# Tuning a nanobody against Cas2

The target is the CRISPR-associated endoribonuclease Cas2 from Thermoprotei.

Target sequence: MYVVVAYDISDEKVRGKVRRLLRRYGLSFISRSVYAGRLSWNRALLISERVAKYLEERDSVVIVPVQNVDFSRTLIVTQNKISKNELQIYVAGEDI

Starting nanobody, numbered sequentially: QVQLVESGGGLVQPGGRLRLSCAASGFTFLPLEMQWYRQSPGTERELVAAITMRGGETDYGDSVKGRFTISRDNAKTTVYLEMNSLKPEDTATYYCSASNGFRTYWGRGTQVTVSS

In silico complex, binder last:
Amino acid sequence: MYVVVAYDISDEKVRGKVRRLLRRYGLSFISRSVYAGRLSWNRALLISERVAKYLEERDSVVIVPVQNVDFSRTLIVTQNKISKNELQIYVAGEDI
Amino acid sequence: QVQLVESGGGLVQPGGRLRLSCAASGFTFLPLEMQWYRQSPGTERELVAAITMRGGETDYGDSVKGRFTISRDNAKTTVYLEMNSLKPEDTATYYCSASNGFRTYWGRGTQVTVSS
């Protein structure tokens, strides 16, 4: 099973703590404030408990469980740095 | 095939400096993030530095912040680690890694030894 974690955190110190926590659980950066990776739901619940201790009044974290087949269909769409008029589309399992 | 090749390791005295390089090849698209990790015998692998390849946003391990600087050259799909004020506790095998949002690829590592 995979998870997608998105956060909205104002304080850079708290944001840094959350990023380091997500990396320690094996999640990877996929976009600004968004991490994803293979994770059991039990470990996702542990993340939620630990993150809750850091959050301030306006902060939030969303953890979305994703089945393997659906995660493999993920698209990451970015601008081509060499040509601004071209897009790069990353598809899970096809980036080789 | 994806390959990551580290270079620039070696023996240096305390207070010295080194510059590590990691050249990545075989990626269809630029990795989303590249990282430096290190590991000493008997310890767990730890994050040293990370950089997002498109935004250039950086993150550092607490023990190296202020002394090490990660940078990137997207045209060469290469990252660098400038290591200043080296200490004996920085002695480790340094590994480059690259993440495409779905998988992380690892290099074989380069040895850094800091001793008098």
């Amino acid at each position: 099973m995979y998870v997608v974690v998105a956060y909205d955190i104002s304080d850079e110190k708290v944001r840094g703590k959350v990023r380091r926590l997500l990396r320690r659980y094996g999640l990877s950066f996929i976009s600004r404030s968004v991490y994803a990776g293979r994770l059991s739901w039990n470990r996702a619940l542990l993340i939620s408990e630990r993150v809750a201790k850091y959050l301030e009044e306006r902060d939030s974290v969303v953890i979305v469980p994703v089945q393997n087949v659906d995660f493999s269909r993920t698209l990451i769409v970015t601008q081509n740095k060499i040509s601004k008029n071209e897009l790069q589309i990353y598809v899970a399992g096809e980036d080789i | 095939q994806v390959q990551l090749v580290e270079s620039g390791g070696g023996l240096v005295q305390p207070g010295g400096r080194l510059r590590l390089s990691c050249a990545a090849s075989g990626f269809t698209f630029l990795p989303l993030e590249m990282q430096w990790y290190r590991q000493s015998p008997g310890t767990e692998r730890e994050l040293v530095a990370a950089i997002t390849m498109r935004g250039g946003e950086t993150d550092y391990g607490d023990s190296v912040k202020g002394r090490f600087t990660i940078s990137r050259d997207n045209a060469k799909t290469t990252v660098y680690l400038e290591m200043n004020s080296l200490k004996p506790e920085d002695t480790a095998t340094y590994y480059c890694s690259a993440s495409n949002g779905f998988r992380t690829y690892w290099g074989r590592g380069t040895q850094v030894t800091v001793s008098s």

Every structure and binding outcome here is a computational prediction, and none comes from an assay.

## Step 1: L30I+Y105K

Does the L30I+Y105K variant outperform the starting design?

Prediction: Yes, by a wide margin. In CDR1, Leu30's backbone hydrogen bond to target Tyr90 gives way to hydrophobic packing by Ile30. In CDR3, Tyr105 only grazes target Asp95, and Lys105 finds no lasting partner. Binder Ser99 also gains a hydrogen bond to target Ser28. Neither substitution can claim sole credit, and both carry forward.

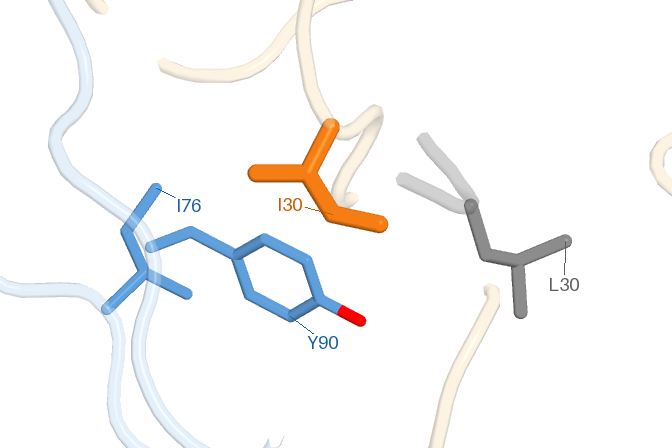
L30I near target Ile76 and Tyr90, with the old side chain overlaid in gray, the new one orange and target residues blue. In every panel, a dashed line is a polar contact in that particular model; the description keeps to bonds found in a majority of the models.

## Step 2: N100D+R103E

Will N100D+R103E let the binder engage the target more strongly?

Prediction: No, far less strongly. CDR3 position 100 makes little contact either way, but Glu103 loses Arg103's salt bridge to target Asp95 and hydrogen bond to the Gly93 backbone. The pose shifts, plausibly because this acidic target loop repels the added negative charge.

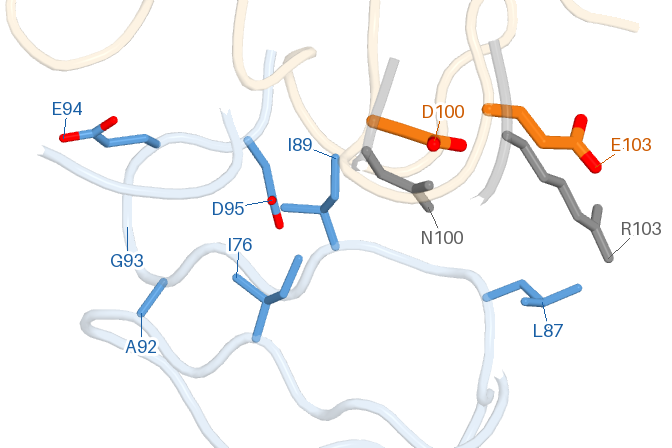
N100D+R103E near target Ile76, Gly93 and Asp95.

## Step 3: T28S+F102W

Is there a binding penalty from T28S+F102W?

Prediction: Yes, a clear one. CDR1's Ser28 loses Thr28's backbone hydrogen bond to target Ile96. In CDR3, Phe102 nestles against target Tyr2, Phe71, Ser72, Ala92 and Gly93. The bulkier Trp102 keeps Phe71 and Ala92 but trades the rest for Ile30, Thr74 and Ile76, perhaps a poorer fit.

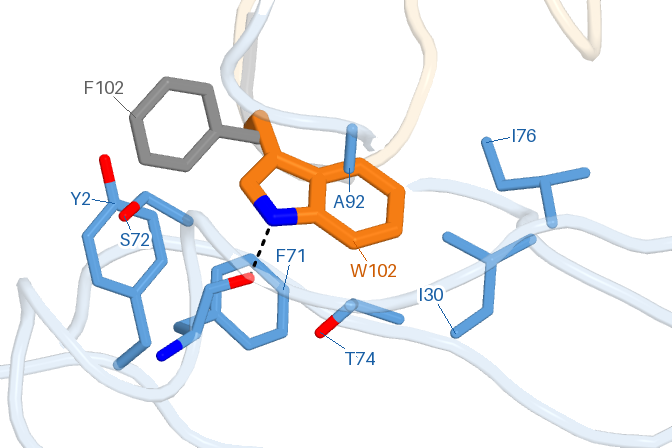
F102W among target Tyr2, Phe71 and Ile76.

## Step 4: D59A+F102H

Should we expect D59A+F102H to boost binding?

Prediction: No, expect a steep decline. CDR2's Asp59 forms salt bridges with target Arg19, Arg20 and Arg23, which alanine cannot do. The more polar His102 hydrogen-bonds to target Tyr2 but leaves Phe71, Ser72 and Ala92. Either loss could matter.

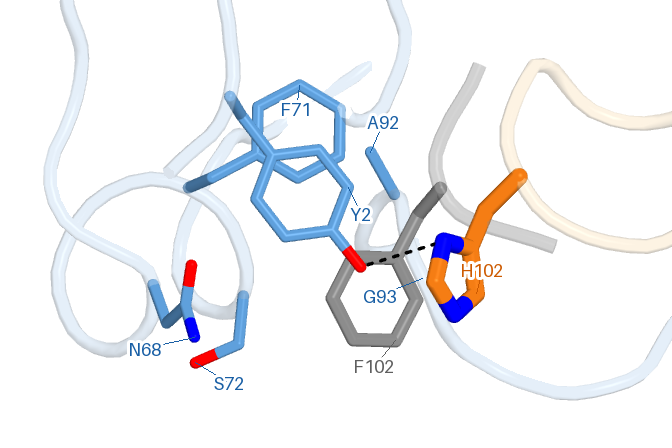
F102H near target Tyr2, Phe71 and Gly93.

## Step 5: F27Y+T28R

Does binding survive F27Y+T28R intact?

Prediction: No, it weakens sharply. In CDR1, Tyr27 rests on target Ile96, which Phe27 only brushes. Arg28 keeps the backbone bond to Ile96 but loses Thr28's packing on target Asp95. The binder's Ile30–Tyr90 and Ser99–Ser28 contacts with the target also disappear, suggesting a wider disturbance.

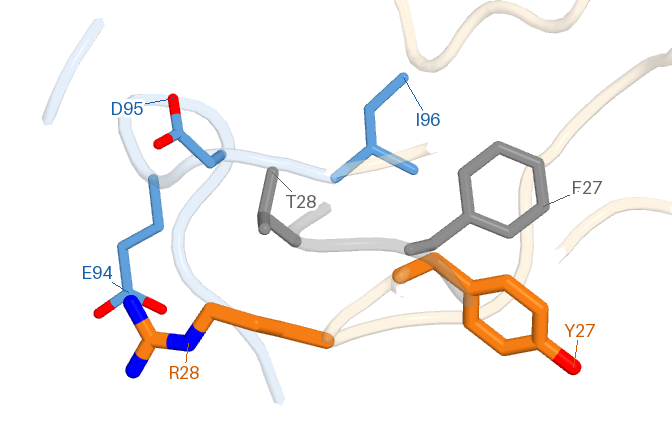
F27Y+T28R beside target Asp95 and Ile96, with the earlier binder overlaid.

## Step 6: Q35M+E57T

Is Q35M+E57T a favourable change for binding?

Prediction: No, highly unfavourable. Position 35 stays at the fringe, near target Arg23. In CDR2, short, neutral Thr57 gives up Glu57's packing and salt bridge with target Arg32. The pose shifts, though the contacts do not reveal which substitution moves it.

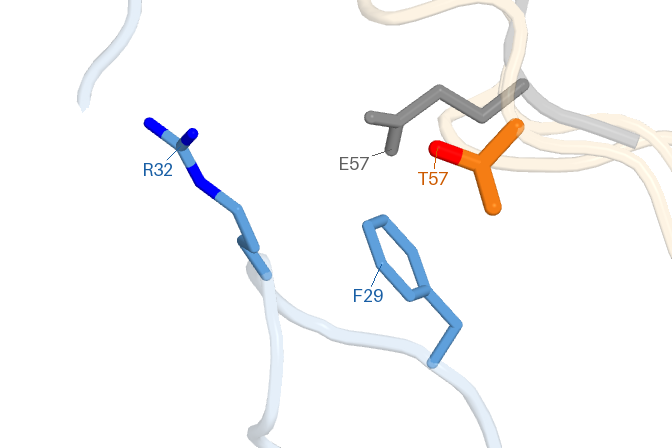
E57T near target Phe29 and Arg32.

## Step 7: L32V+F102W

Does the L32V+F102W variant outperform the best design so far?

Prediction: No, it falls far short. CDR1's Leu32 lies against target Phe29, Ile30 and Ile76, and the shorter valine no longer reaches Ile76. This time Trp102 keeps Phe102's packing partners but loses its backbone hydrogen bond to target Tyr2. Both substitutions may loosen the fit.

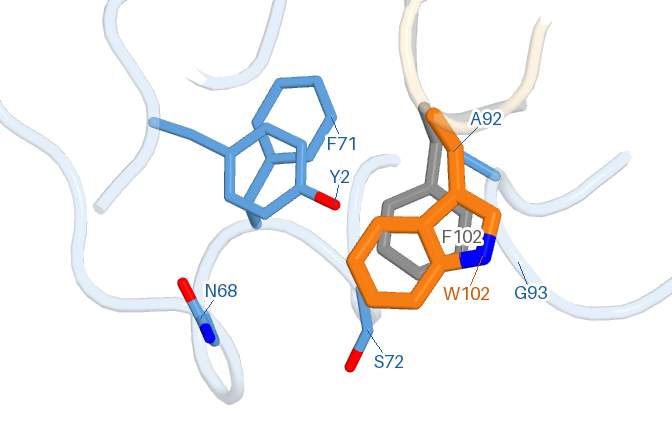
F102W near target Tyr2, Phe71 and Ala92.

## Step 8: T28D+E33V

Will T28D+E33V make the binder hold on more strongly?

Prediction: No, much less strongly, and no reliable pose emerges. Valine cannot replace the salt bridge from CDR1's Glu33 to target Arg23, while Asp28 would put negative charge beside target Asp95. Both explanations are inferred from the earlier structure.

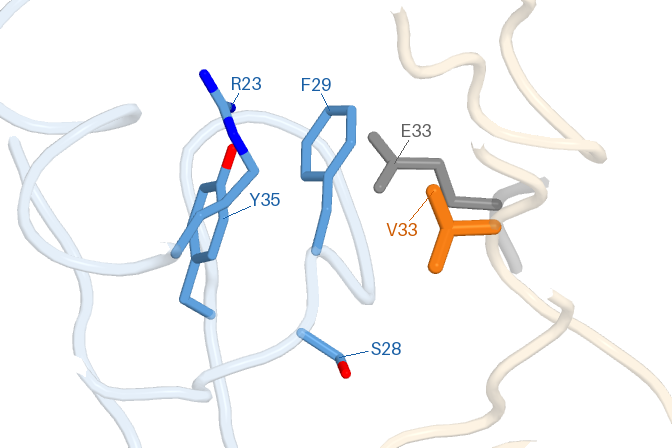
E33V near target Arg23 and Phe29.

## Step 9: T28Y+L32F

Does T28Y+L32F carry a binding penalty?

Prediction: Yes, a heavy one, and the pose is uncertain. Large rings replace Thr28, beside target Asp95 and Ile96, and Leu32, on the hydrophobic patch around target Ile76. Crowding is possible but unconfirmed.

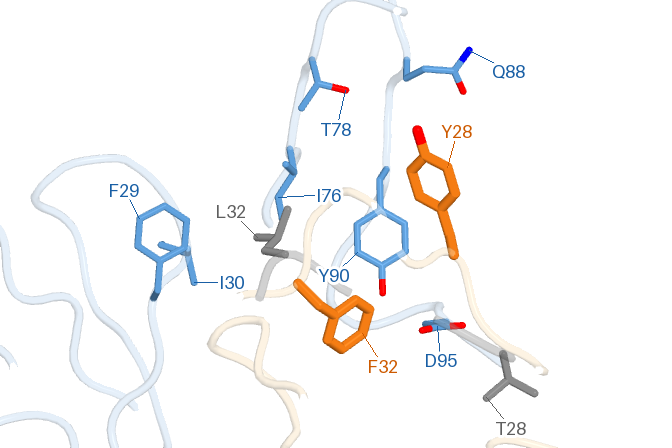
T28Y+L32F near target Phe29, Ile76 and Asp95.

## Step 10: A50D+D59E

Is a boost in binding likely from A50D+D59E?

Prediction: No, expect a large drop. In CDR2, Asp50 forms a salt bridge with target Arg23, which Ala50 hardly reaches. The longer Glu59 keeps target Arg19 and Arg20 but loses Arg23. The pose shifts and binder Leu47 leaves Arg23, so placement may matter more than total charge.

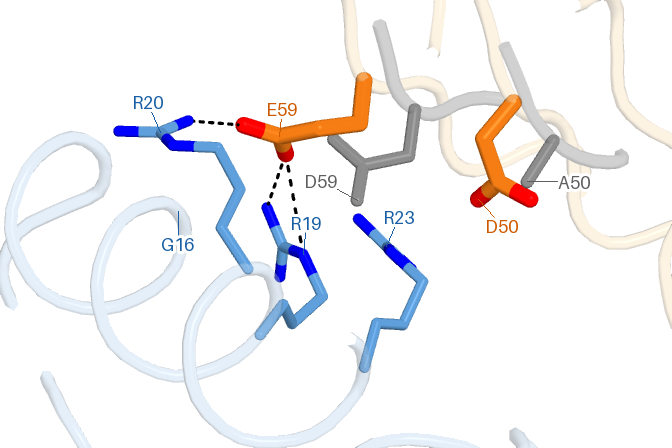
A50D+D59E facing target Arg19, Arg20 and Arg23.

## Step 11: T28Y+S99D+F102A

Does binding come through T28Y+S99D+F102A intact?

Prediction: No, it weakens greatly. Tyr28 touches target Ile96 without the backbone bond, and Asp99 swaps Ser99's hydrogen bond to target Ser28 for one to the Phe29 backbone. Tiny Ala102 retains only target Phe71, probably leaving a gap. A new salt bridge from binder Lys105 to target Asp95 does not compensate.

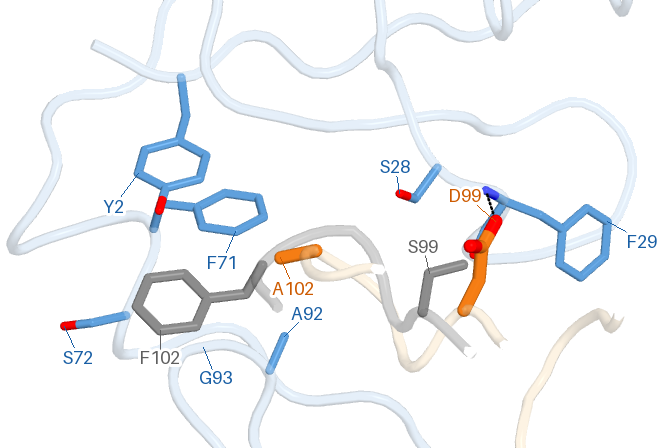
S99D+F102A near target Tyr2, Ser28 and Phe71.

## Step 12: F29L+L32V+G101N

Is F29L+L32V+G101N good for binding?

Prediction: No, it is very unfavourable, with no dependable pose. Binder Phe29 has little target contact to lose, but Val32 again shortens a packing side chain. CDR3's Gly101 hydrogen-bonds to target Ser28 through its backbone, perhaps in a shape that asparagine disturbs.

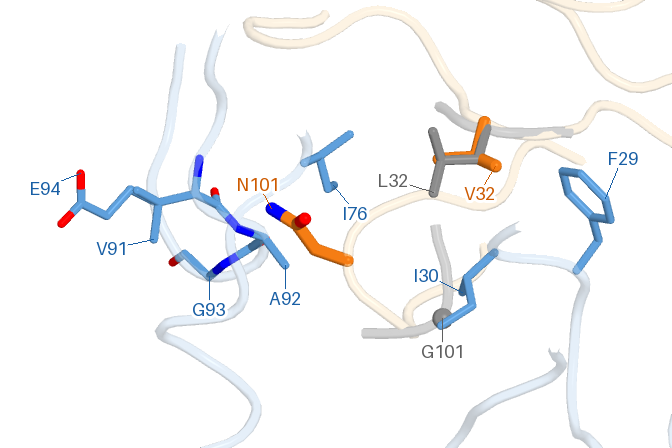
L32V+G101N placed on the earlier pose, near target Phe29, Ile76 and Ala92.

## Step 13: I30L+L32E+G101K

Does the I30L+L32E+G101K variant beat the best design so far?

Prediction: No, it trails badly and lacks a convincing pose. Leu30 restores the starting residue beside target Tyr90. Glu32 would push a charge into the hydrophobic patch, and Lys101 adds a long side chain where there was none. Their individual effects cannot be separated.

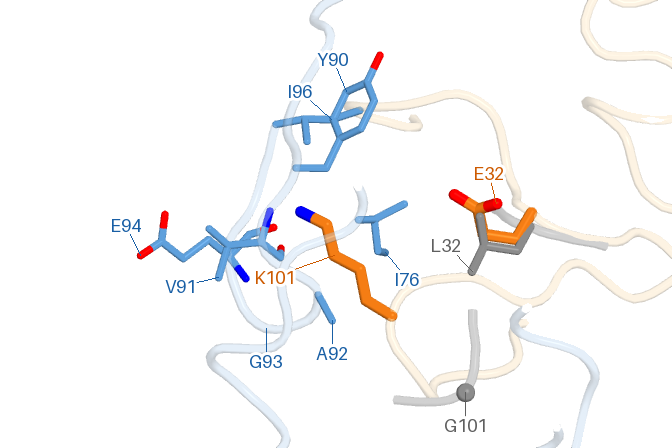
L32E+G101K placed on the earlier pose, near target Ile76, Tyr90 and Ala92.

## Step 14: I30Y+R54H+E57Q

Will I30Y+R54H+E57Q let the binder engage more strongly?

Prediction: Yes, clearly more strongly. Binder Ile30 packs only against target Tyr90, whereas Tyr30's broad ring also reaches Ile76, Thr78 and Ile96. In CDR2, His54 stays on target Thr78 but drops Arg54's hydrogen bond to the Gln79 backbone, and Gln57 gives up the salt bridge to target Arg32. The wider packing plausibly outweighs these losses, though it is not tested alone. All three substitutions carry forward.

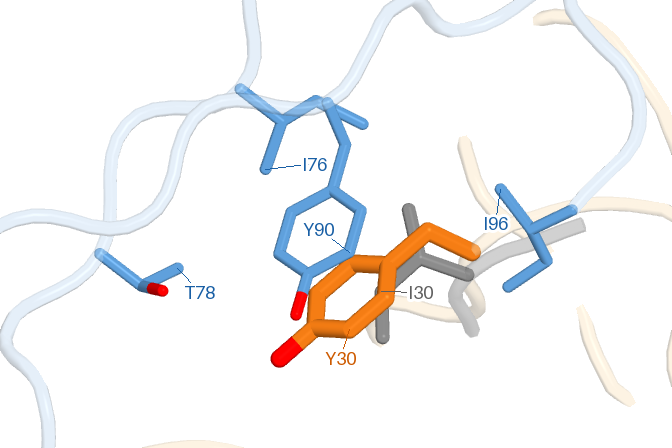
I30Y against target Ile76, Thr78, Tyr90 and Ile96.

## Step 15: Y30S+K105Y

Is there any binding penalty from Y30S+K105Y?

Prediction: Yes, a large one. Little Ser30 loses all of Tyr30's packing, while neither residue at 105 holds a persistent target contact. The pose shifts, breaking CDR3's hydrogen bonds to target Ser28, Ala92 and Tyr2. The missing ring is the likelier cause.

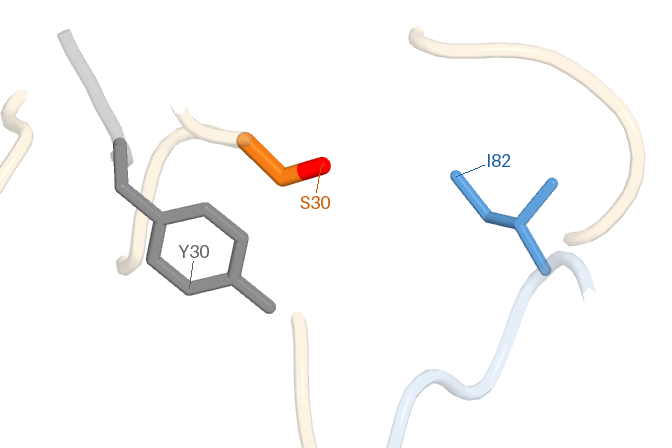
Y30S near target Ile82, with the earlier binder overlaid.

## Step 16: Y30D+H54Y+D59L

Should we expect Y30D+H54Y+D59L to boost binding?

Prediction: No, expect a sharp decline. Asp30 leaves the hydrophobic patch for a salt bridge with target Lys81, and Tyr54 adds hydrogen bonds to target Gln79 and Gln88. Leu59 lies against the target's arginines but cannot pair with their charges. The pose shifts and the same CDR3 bonds break, suggesting the new contacts are poor replacements.

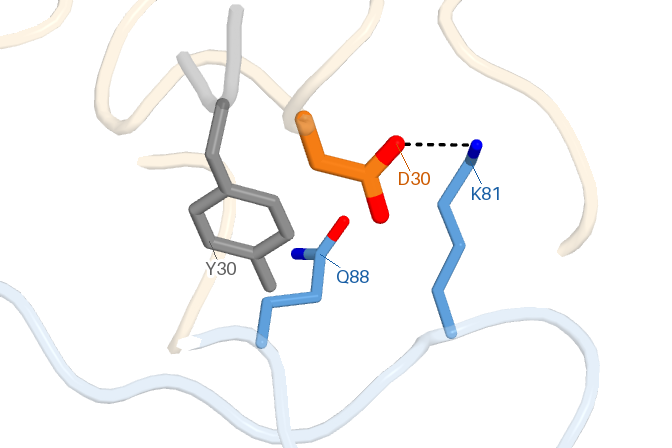
Y30D near target Lys81 and Gln88, with the earlier binder overlaid.

## The best design overall

The step 14 design, L30Y+R54H+E57Q+Y105K relative to the start, is predicted to bind far better than the starting nanobody, with a confidently modelled interface.

Final sequence: QVQLVESGGGLVQPGGRLRLSCAASGFTFYPLEMQWYRQSPGTERELVAAITMHGGQTDYGDSVKGRFTISRDNAKTTVYLEMNSLKPEDTATYYCSASNGFRTKWGRGTQVTVSS

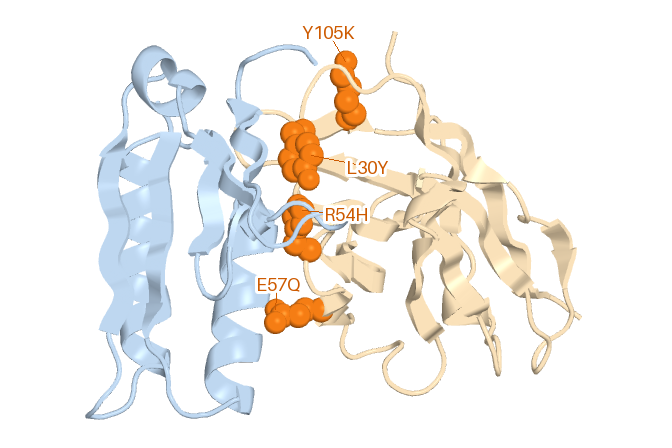
The final complex, with the target pale blue, the binder pale orange and side chains that differ from the start as orange spheres.

## What this target wants

Because substitutions come in groups, these preferences are inferences. The predictions favour hydrophobic packing at three binder positions: a broad ring like Tyr30 across target Ile76, Thr78, Tyr90 and Ile96; Leu32 against target Ile30 and Ile76; and Phe102 among target Tyr2, Phe71 and Ala92.

They also favour well-placed charges. Binder Glu33, Asp59 and framework Asp62 meet the target helix bearing Arg19, Arg20 and Arg23, while binder Arg103 meets target Asp95. The salt bridge to target Arg32 appears dispensable. Small residues complete the fit, with binder Thr28 bonding to the target's Ile96 backbone, Ser99 to target Ser28, and glycine retained at 101.

The predictions argue against small or charged residues at 30, resizing 32 or 102, replacing Thr28, removing the acids at 33 and 59, and turning CDR3 acidic.